# Side-chain replacements in a nanobody against a coiled-coil protein

The target, a coiled coil domain-containing protein from Gammaproteobacteria: MDNKDAFEKKHEAKIEEMKAEIDRLKAKAKQSEAESEIKYEEKINELEALKDDAENKLEEVKKSSKDAWSDVSKGLESATESLSTALKSASQQFKK

The starting nanobody: EVQLVESGGGVVQPGGSLRLSCAASGFTSSIPSMYWYRQAAGIERELIARILLFGGTDYVDSVKGRFTISRDNSENTMYLQMNSLRAEDTGLYYCAKPGLDPATGRLALIWGQGTLVTVSS

A model of the two together, with the target as the first chain:
């Protein structure tokens, strides 16, 4: 397994883990009081947008050549970090 | 990449009906909040209807009782059923959803290209 393949598998696994956590937060939001639903909806929409971005960036890395993938890899790293940060914030916000 | 394509616009007489569609693509798993906006000539776009993540709906007063937003989750398609159309409903109708602005990476609305509705006798 080369560095590109390892990078792909690492980030793919991270995205799948975070996707599962988003699904958990959606379930919690569905049970919330009506007043809180708008704030939860906004946060969940943010998480979904960041997840879609990370998935698109992962596809860009997968399609890139072994000589050129490092240029696109920074986009995937940034996207997964943004999603991770937003997910941590959402987990704190959903504590009650 | 996320894309929204509106359809169903056309010319209709006052009192008539039209059904607009918005097909969404480029996202993988969940049904987002989705919105209808309209833009009359010389006016900024205005939000007229939205369907929220968990199915709640919301309308501006000028279309309440006449327009119905709905969503087909299996087709990733949102609809706007427009009844009792009036001349003031004439304009470009846009669907929108939350997403990332590709230029800035910040949260913003993702827009379709619009579909024209003309209500005239």
């Amino acid at each position: 397994m080369d560095n590109k393949d390892a990078f792909e598998k690492k980030h793919e696994a991270k995205i799948e883990e975070m996707k599962a956590e988003i699904d958990r937060l959606k379930a919690k939001a569905k049970q919330s009081e009506a007043e809180s639903e708008i704030k939860y909806e906004e946060k969940i929409n943010e998480l979904e947008a960041l997840k879609d971005d990370a998935e698109n960036k992962l596809e860009e890395v997968k399609k890139s050549s072994k000589d050129a993938w490092s240029d696109v890899s920074k986009g995937l790293e940034s996207a997964t970090e943004s999603l991770s940060t937003a997910l941590k914030s959402a987990s704190q916000q959903f504590k009650k | 990449e996320v894309q929204l394509v509106e359809s169903g616009g056309g010319v209709v007489q006052p009192g008539g009906s039209l059904r607009l569609s918005c097909a969404a693509s480029g996202f993988t798993s969940s049904i987002p909040s989705m919105y209808w906006y309209r833009q009359a000539a010389g006016i900024e776009r205005e939000l007229i209807a939205r369907i929220l993540l968990f199915g709640g709906t919301d309308y501006v007063d000028s279309v309440k009782g006449r327009f119905t937003i709905s969503r087909d989750n299996s087709e990733n398609t949102m609809y706007l059923q427009m009844n009792s159309l009036r001349a003031e409903d004439t304009g470009l109708y846009y669907c929108a959803k939350p997403g990332l602005d590709p230029a800035t990476g910040r949260l913003a609305l993702i827009w379709g290209q619009g579909t024209l509705v003309t209500v005239s006798s």

The site was a helical, largely acidic surface running from target K26 to N56. The nanobody's CDR1 loop supplied hydrogen bonds, CDR2 lay against target A29, K30, E41 and I44, and CDR3 covered target N45, E46, A49, L50 and D53. Numbering is sequential along each chain and follows no antibody scheme.

All structures and binding outcomes here were computed, not measured. Each trial made replacements in the working design, the best nanobody so far, and only an improvement was carried forward.

## Trial 1: S29I and S33R

The S29I/S33R variant was predicted to bind less strongly. Binder S33 had hydrogen-bonded to target E41 and N45, while binder S29 only grazed the surface. The variant could not be placed reliably. Arginine may have been too large for serine's spot, though the pairing left the blame uncertain.

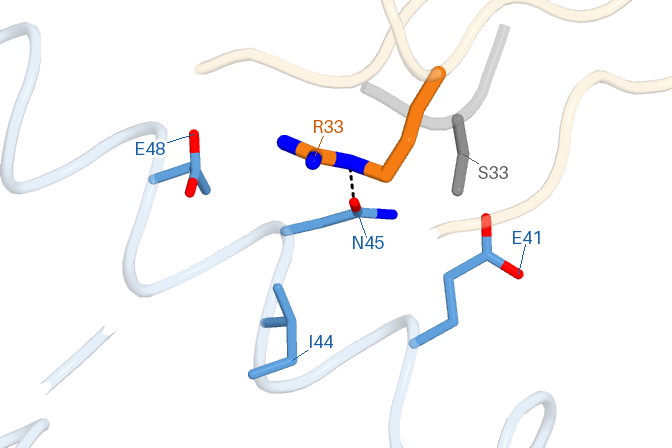
S33R beside target E41, I44, N45 and E48, with the old side chain gray, the new one orange and target residues blue. Each close-up shows one of several predicted models, with close polar atoms joined by dashes; the text counts only contacts that most of the models share.

## Trial 2: F27Y and G99S

With F27Y and G99S, modelled affinity was about the same as the working design's. Both positions lost faint contacts, with target D52 and A49 respectively, and the nanobody shifted. Binder S30 gained hydrogen bonds to target D52 while binder L53 let go of target E41, so gains and losses may have cancelled.

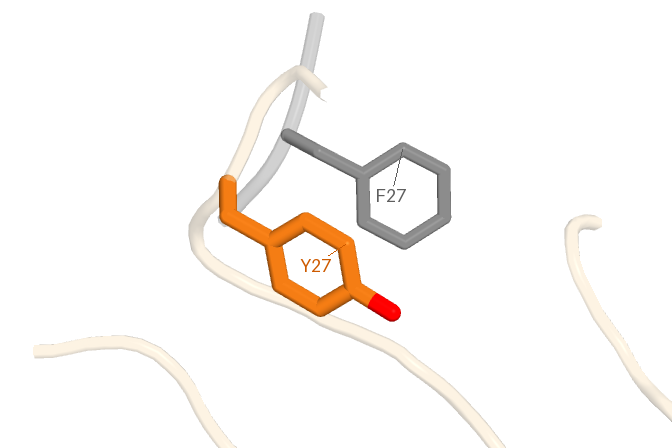
F27Y, with the old binder laid onto the new pose and no target residue near enough to draw.

## Trial 3: L53R and P98N

L53R with P98N seemed to diminish predicted affinity. Binder L53 had rested against target E41 and I44, and binder P98 against target N45. No dependable complex emerged. Both replacements put polar groups where hydrocarbon had met the target, and either could have been responsible.

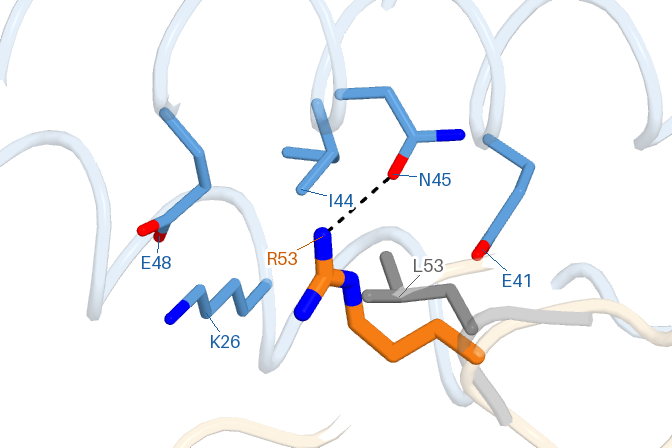
L53R with target K26, E41, I44, N45 and E48.

## Trial 4: S29E

The S29E variant was expected to bind more weakly. The serine had sat at the edge of target E48 and K51, and with glutamate the nanobody's placement became uncertain. Repulsion from nearby target acids is a plausible cause: even a marginal position can be sensitive to charge.

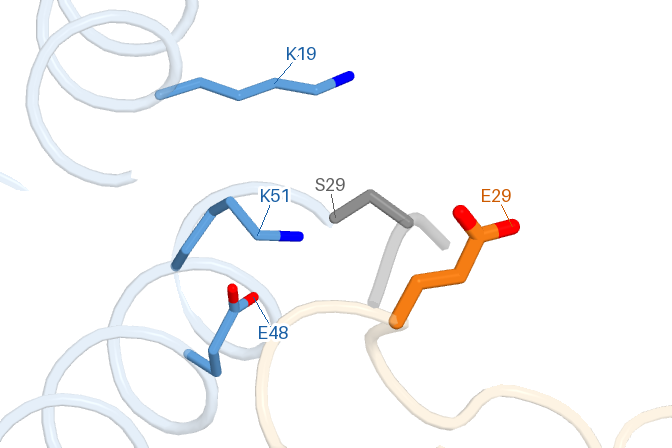
S29E laid onto the earlier design's pose, with target K19, E48 and K51.

## Trial 5: S29D and L52I

The computed affinity of the S29D/L52I variant was far lower than the working design's. It had no convincing binding geometry. Aspartate again brought negative charge toward target E48, while isoleucine, which branches closer to the backbone, may have disturbed the packing of binder position 52 against target E41.

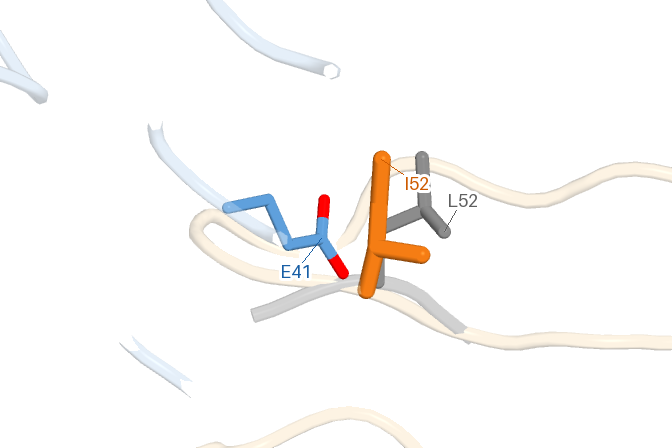
L52I laid onto the earlier design's pose, with target E41.

## Trial 6: F54K and P98S

F54K with P98S appeared to cut modelled affinity sharply. Binder F54 had lain against target A29 and K30, and binder P98 against target N45, but the variant's contacts could not be established. Lysine would trade an aromatic face for a positive charge near target K30, and losing proline might loosen CDR3.

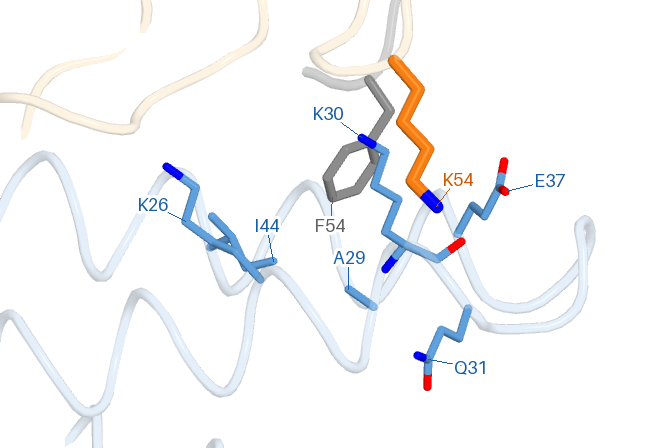
F54K laid onto the earlier design's pose, with target residues including K26, A29, K30 and E37.

## Trial 7: S33N

The S33N variant was predicted to bind less tightly. Asparagine can form hydrogen bonds, as the serine had with target E41 and N45, yet the nanobody found no clear orientation. Polarity alone was apparently insufficient, and serine's short reach probably mattered.

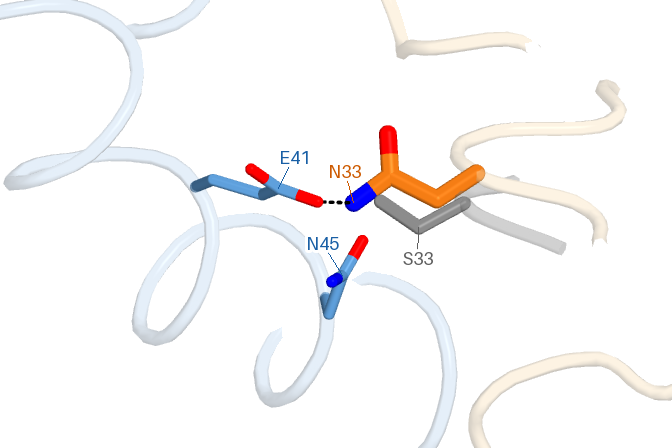
S33N beside target E41 and N45.

## Trial 8: S33H

Compared with the working design, the S33H variant had lower computed affinity. No trustworthy arrangement formed with a ring in place of the hydroxyl that had served target E41 and N45. This again suggested limited room at binder position 33.

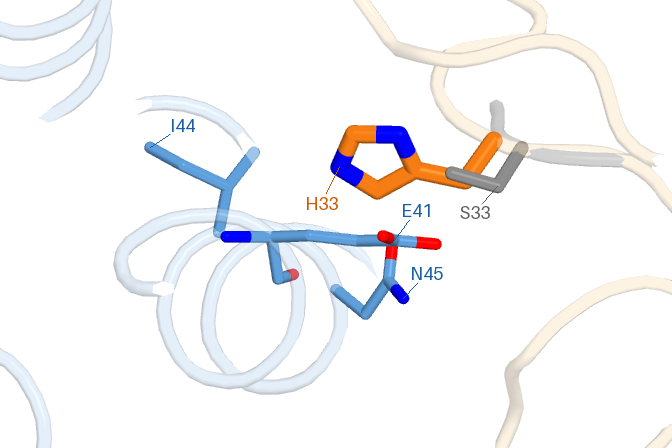
S33H beside target E41, I44 and N45.

## Trial 9: T28V and S29A

T28V with S29A seemed to leave predicted affinity intact. Valine, shaped like threonine but without the hydroxyl, gave up hydrogen bonds to target K51 and E55, and the alanine made no lasting contact. Those bonds may have been worth little, as is common where water competes for the same groups.

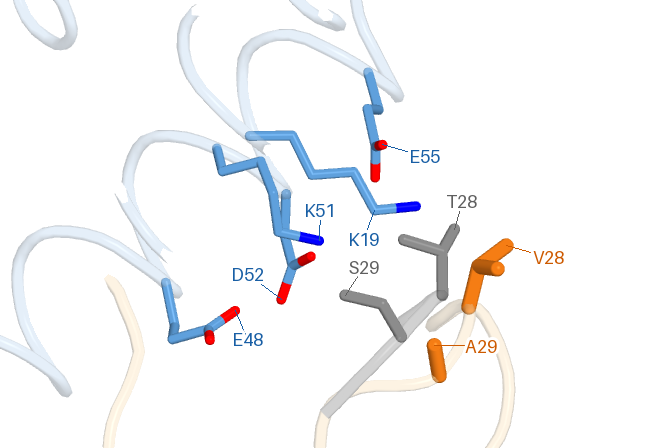
S29A and T28V with target K19, E48, K51, D52 and E55.

## Trial 10: S33M and L53I

The S33M/L53I variant was expected to bind less strongly. Its position on the target was unresolved. Methionine lacked the hydroxyl that had engaged target E41 and N45, and the result fitted the other replacements of binder S33. Isoleucine may also have sat poorly against target I44.

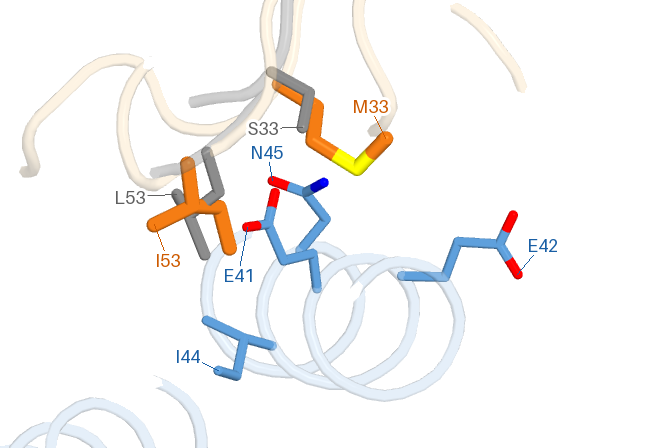
L53I and S33M with target E41, E42, I44 and N45.

## Trial 11: F27Y and S29A

The modelled affinity of the F27Y/S29A variant roughly matched the working design's. Tyrosine brushed target D52 as phenylalanine had, and binder position 29 exchanged glancing contacts with target E48 and K51 for one with D52. Such light contacts apparently left room for mild, uncharged replacements.

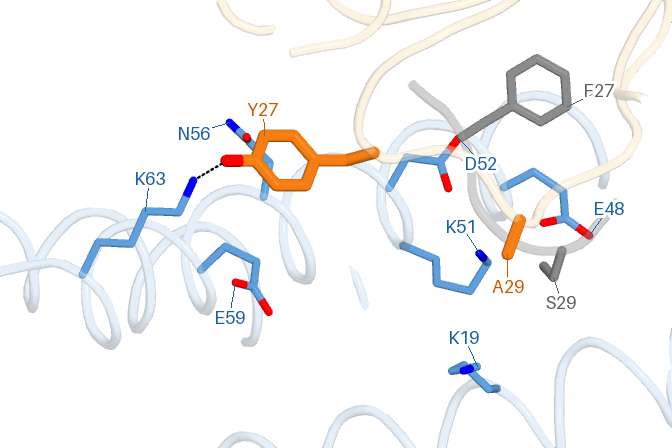
S29A and F27Y with target residues including E48, K51, D52 and N56.

## Trial 12: T28R and L100I

T28R with L100I appeared to leave computed affinity unchanged. Arginine leaned on target N56 in place of threonine's hydrogen bonds, and isoleucine covered target A49, L50 and D53 just as leucine had. Elsewhere, binder S30 gained hydrogen bonds and binder L52 lost its packing against target E41, perhaps an even trade.

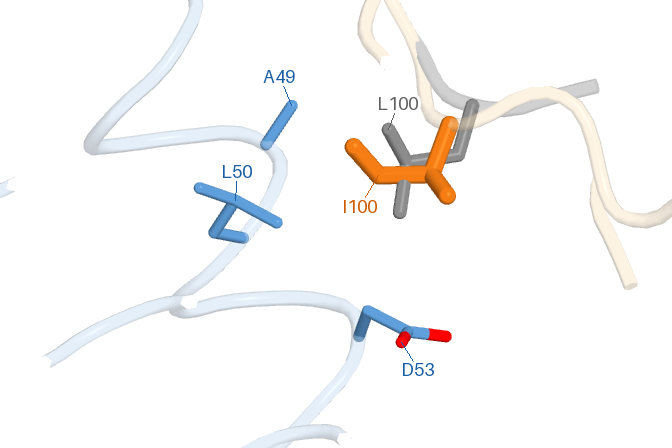
L100I with target A49, L50 and D53.

## Trial 13: F27L and L52F

The F27L/L52F variant was predicted to bind about as strongly as the working design. Binder position 27 stayed peripheral. The new ring at 52 reached target I38 as well as E41, and binder F54 picked up target K26. The contacts did not explain why this extra packing brought no gain.

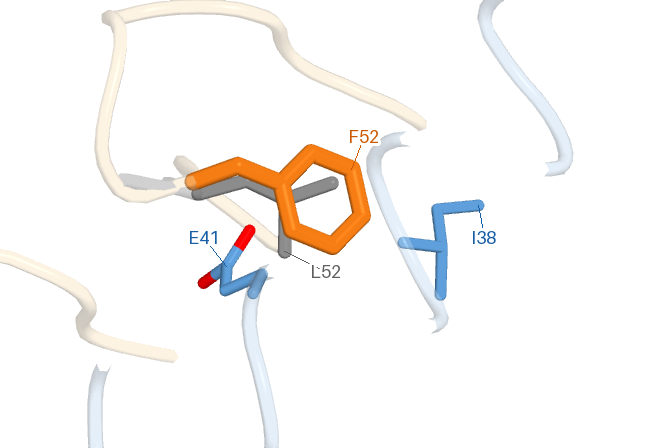
L52F with target I38 and E41.

## Trial 14: L100V

The L100V variant's modelled affinity was higher, and it became the working design. Valine kept leucine's contacts with target A49, L50 and D53. Meanwhile, binder L107 reached target L50, and binder T28 gained a hydrogen bond to target D52.

The smaller side chain may have let CDR3 settle closer. That would fit trial 12, where isoleucine, branched like valine but as large as leucine, brought no benefit alongside T28R.

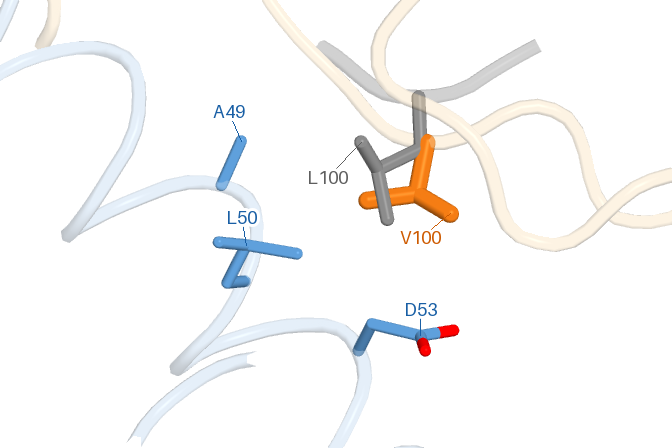
L100V with target A49, L50 and D53.

## Trial 15: P32H and L53R

P32H with L53R seemed to reduce predicted affinity. Where proline had skimmed target N45, histidine lay against target E48 and A49 and hydrogen-bonded to D52. Arginine kept leucine's contact with target I44 and formed a salt bridge with E41, but also approached the positive target K26. That repulsion, and binder F54 losing target K30, may have outweighed the gains.

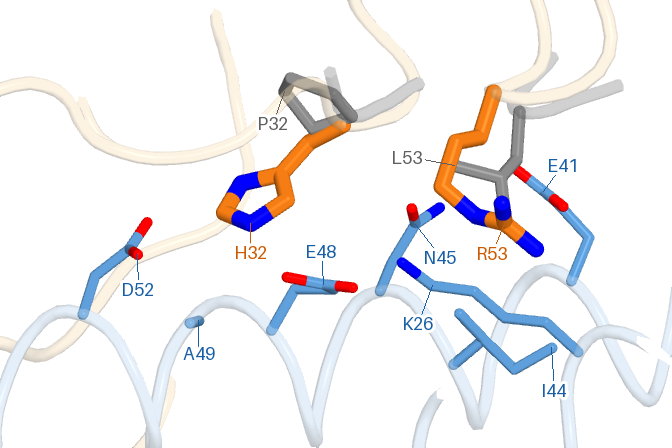
L53R and P32H with target residues including K26, E41, I44, E48 and D52.

## Trial 16: L52G and D58E

The L52G/D58E variant was expected to bind more strongly, and both replacements joined L100V in the working design. Glycine gave up most of leucine's contact with target E41, while the new glutamate just reached target I38, where aspartate had made no stable contact.

Binder R50 now formed a salt bridge with target E41, and binder L53 extended its packing to target N45. Removing leucine may have cleared a path for the arginine, although neither replacement was tested alone.

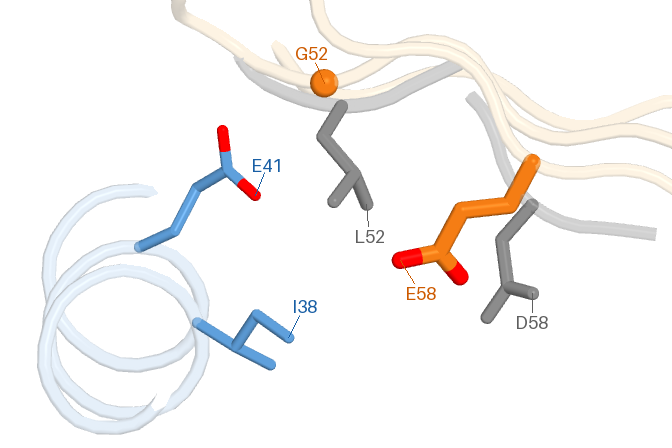
L52G and D58E with target I38 and E41.

## Trial 17: L53R and P98D

With L53R and P98D, computed affinity fell below the working design's. Arginine retained leucine's contacts with target E41 and I44 and hydrogen-bonded to N45, but again came near target K26. Aspartate met target N45 as proline had, while adding negative charge beside an acidic surface. Either charge could have been costly.

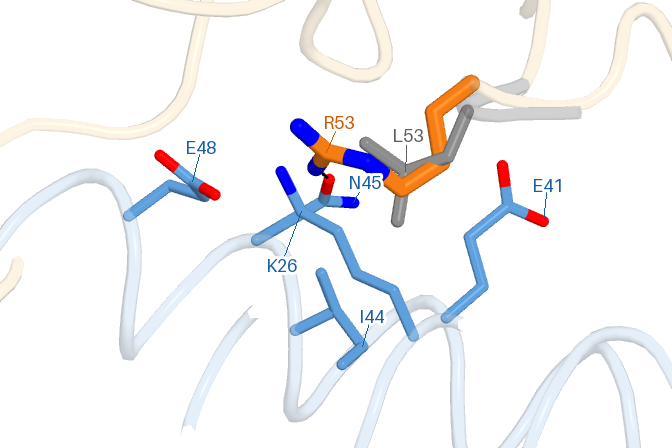
L53R among target K26, E41, I44, N45 and E48.

## Trial 18: G52A and F54H

G52A with F54H appeared to diminish modelled affinity. Alanine, like glycine, hardly met target E41. Histidine, however, kept neither phenylalanine's packing against target A29, K30 and E37 nor its backbone hydrogen bond to E41. The smaller, more polar ring was the likelier cause, though alanine may have contributed.

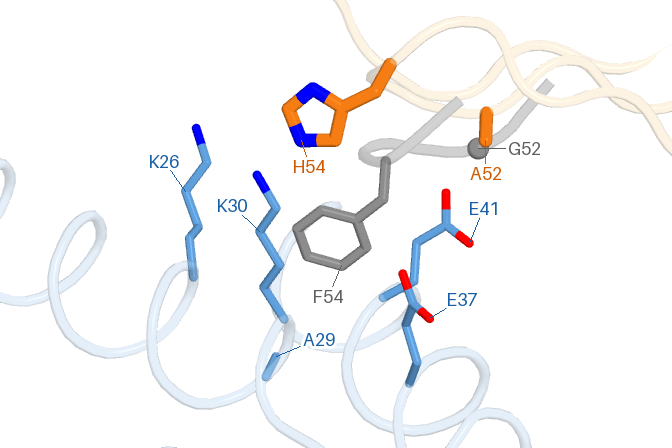
F54H and G52A with target K26, A29, K30, E37 and E41.

## Trial 19: P32T and L107V

The P32T/L107V variant was predicted to bind more strongly, and both replacements were kept. Threonine rested against target E48, whereas proline had only grazed N45. Valine held leucine's contacts with target E46 and L50 and added A49, although binder V100 lost target A49 and binder L53 lost target N45. A closer fit in CDR1, CDR3 or both could explain the gain.

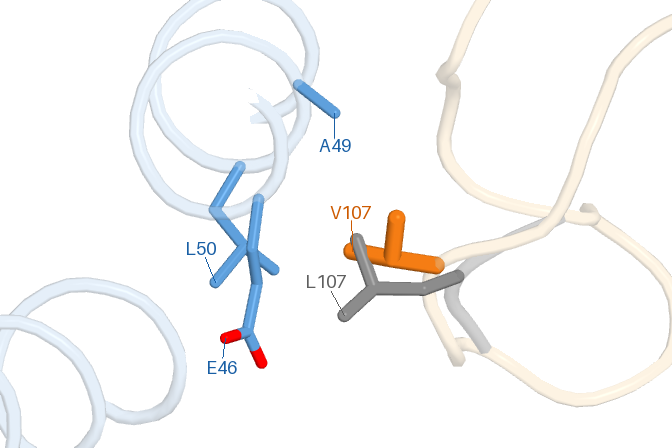
L107V with target E46, A49 and L50.

## The final design

The best design came from trial 19 and carried P32T, L52G, D58E, L100V and L107V. Its predicted binding was far better than the starting nanobody's, with moderate confidence in the modelled interface.

Its sequence: EVQLVESGGGVVQPGGSLRLSCAASGFTSSITSMYWYRQAAGIERELIARIGLFGGTEYVDSVKGRFTISRDNSENTMYLQMNSLRAEDTGLYYCAKPGVDPATGRVALIWGQGTLVTVSS

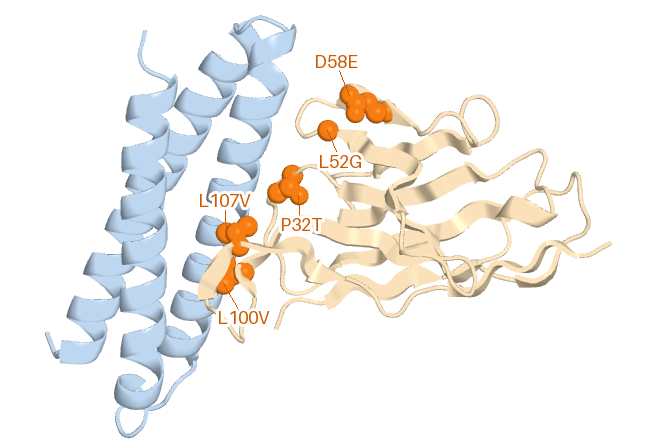
The whole final complex, with the target pale blue, the binder pale orange and side chains that differ from the start as orange spheres.

## What this target wants from a binder

In CDR1, the predictions favored a small serine at 33, hydrogen-bonded to target N45. Binder S30 and T32 lay against target E48, with S30 also bonding to target D52. Binder positions 27 and 28 were more forgiving.

In CDR2, they favored leucine at 53 against target E41 and I44, and phenylalanine at 54 across target A29, K30 and E37. Charged target residues have hydrocarbon stems, which can suit such nonpolar partners. Glycine at 52, introduced with glutamate at 58, accompanied a salt bridge from binder R50 to target E41.

In CDR3, they favored keeping proline at 98 against target N45, with compact hydrophobic side chains around target A49 and L50. Valine at 100 helped on its own, while valine at 107 was tested only with P32T.

The predictions argued against larger side chains at binder position 33 and acids at 29. On the less direct evidence of paired replacements, they also disfavored arginine at 53 near target K26, and polar or charged residues at binder positions 54 and 98.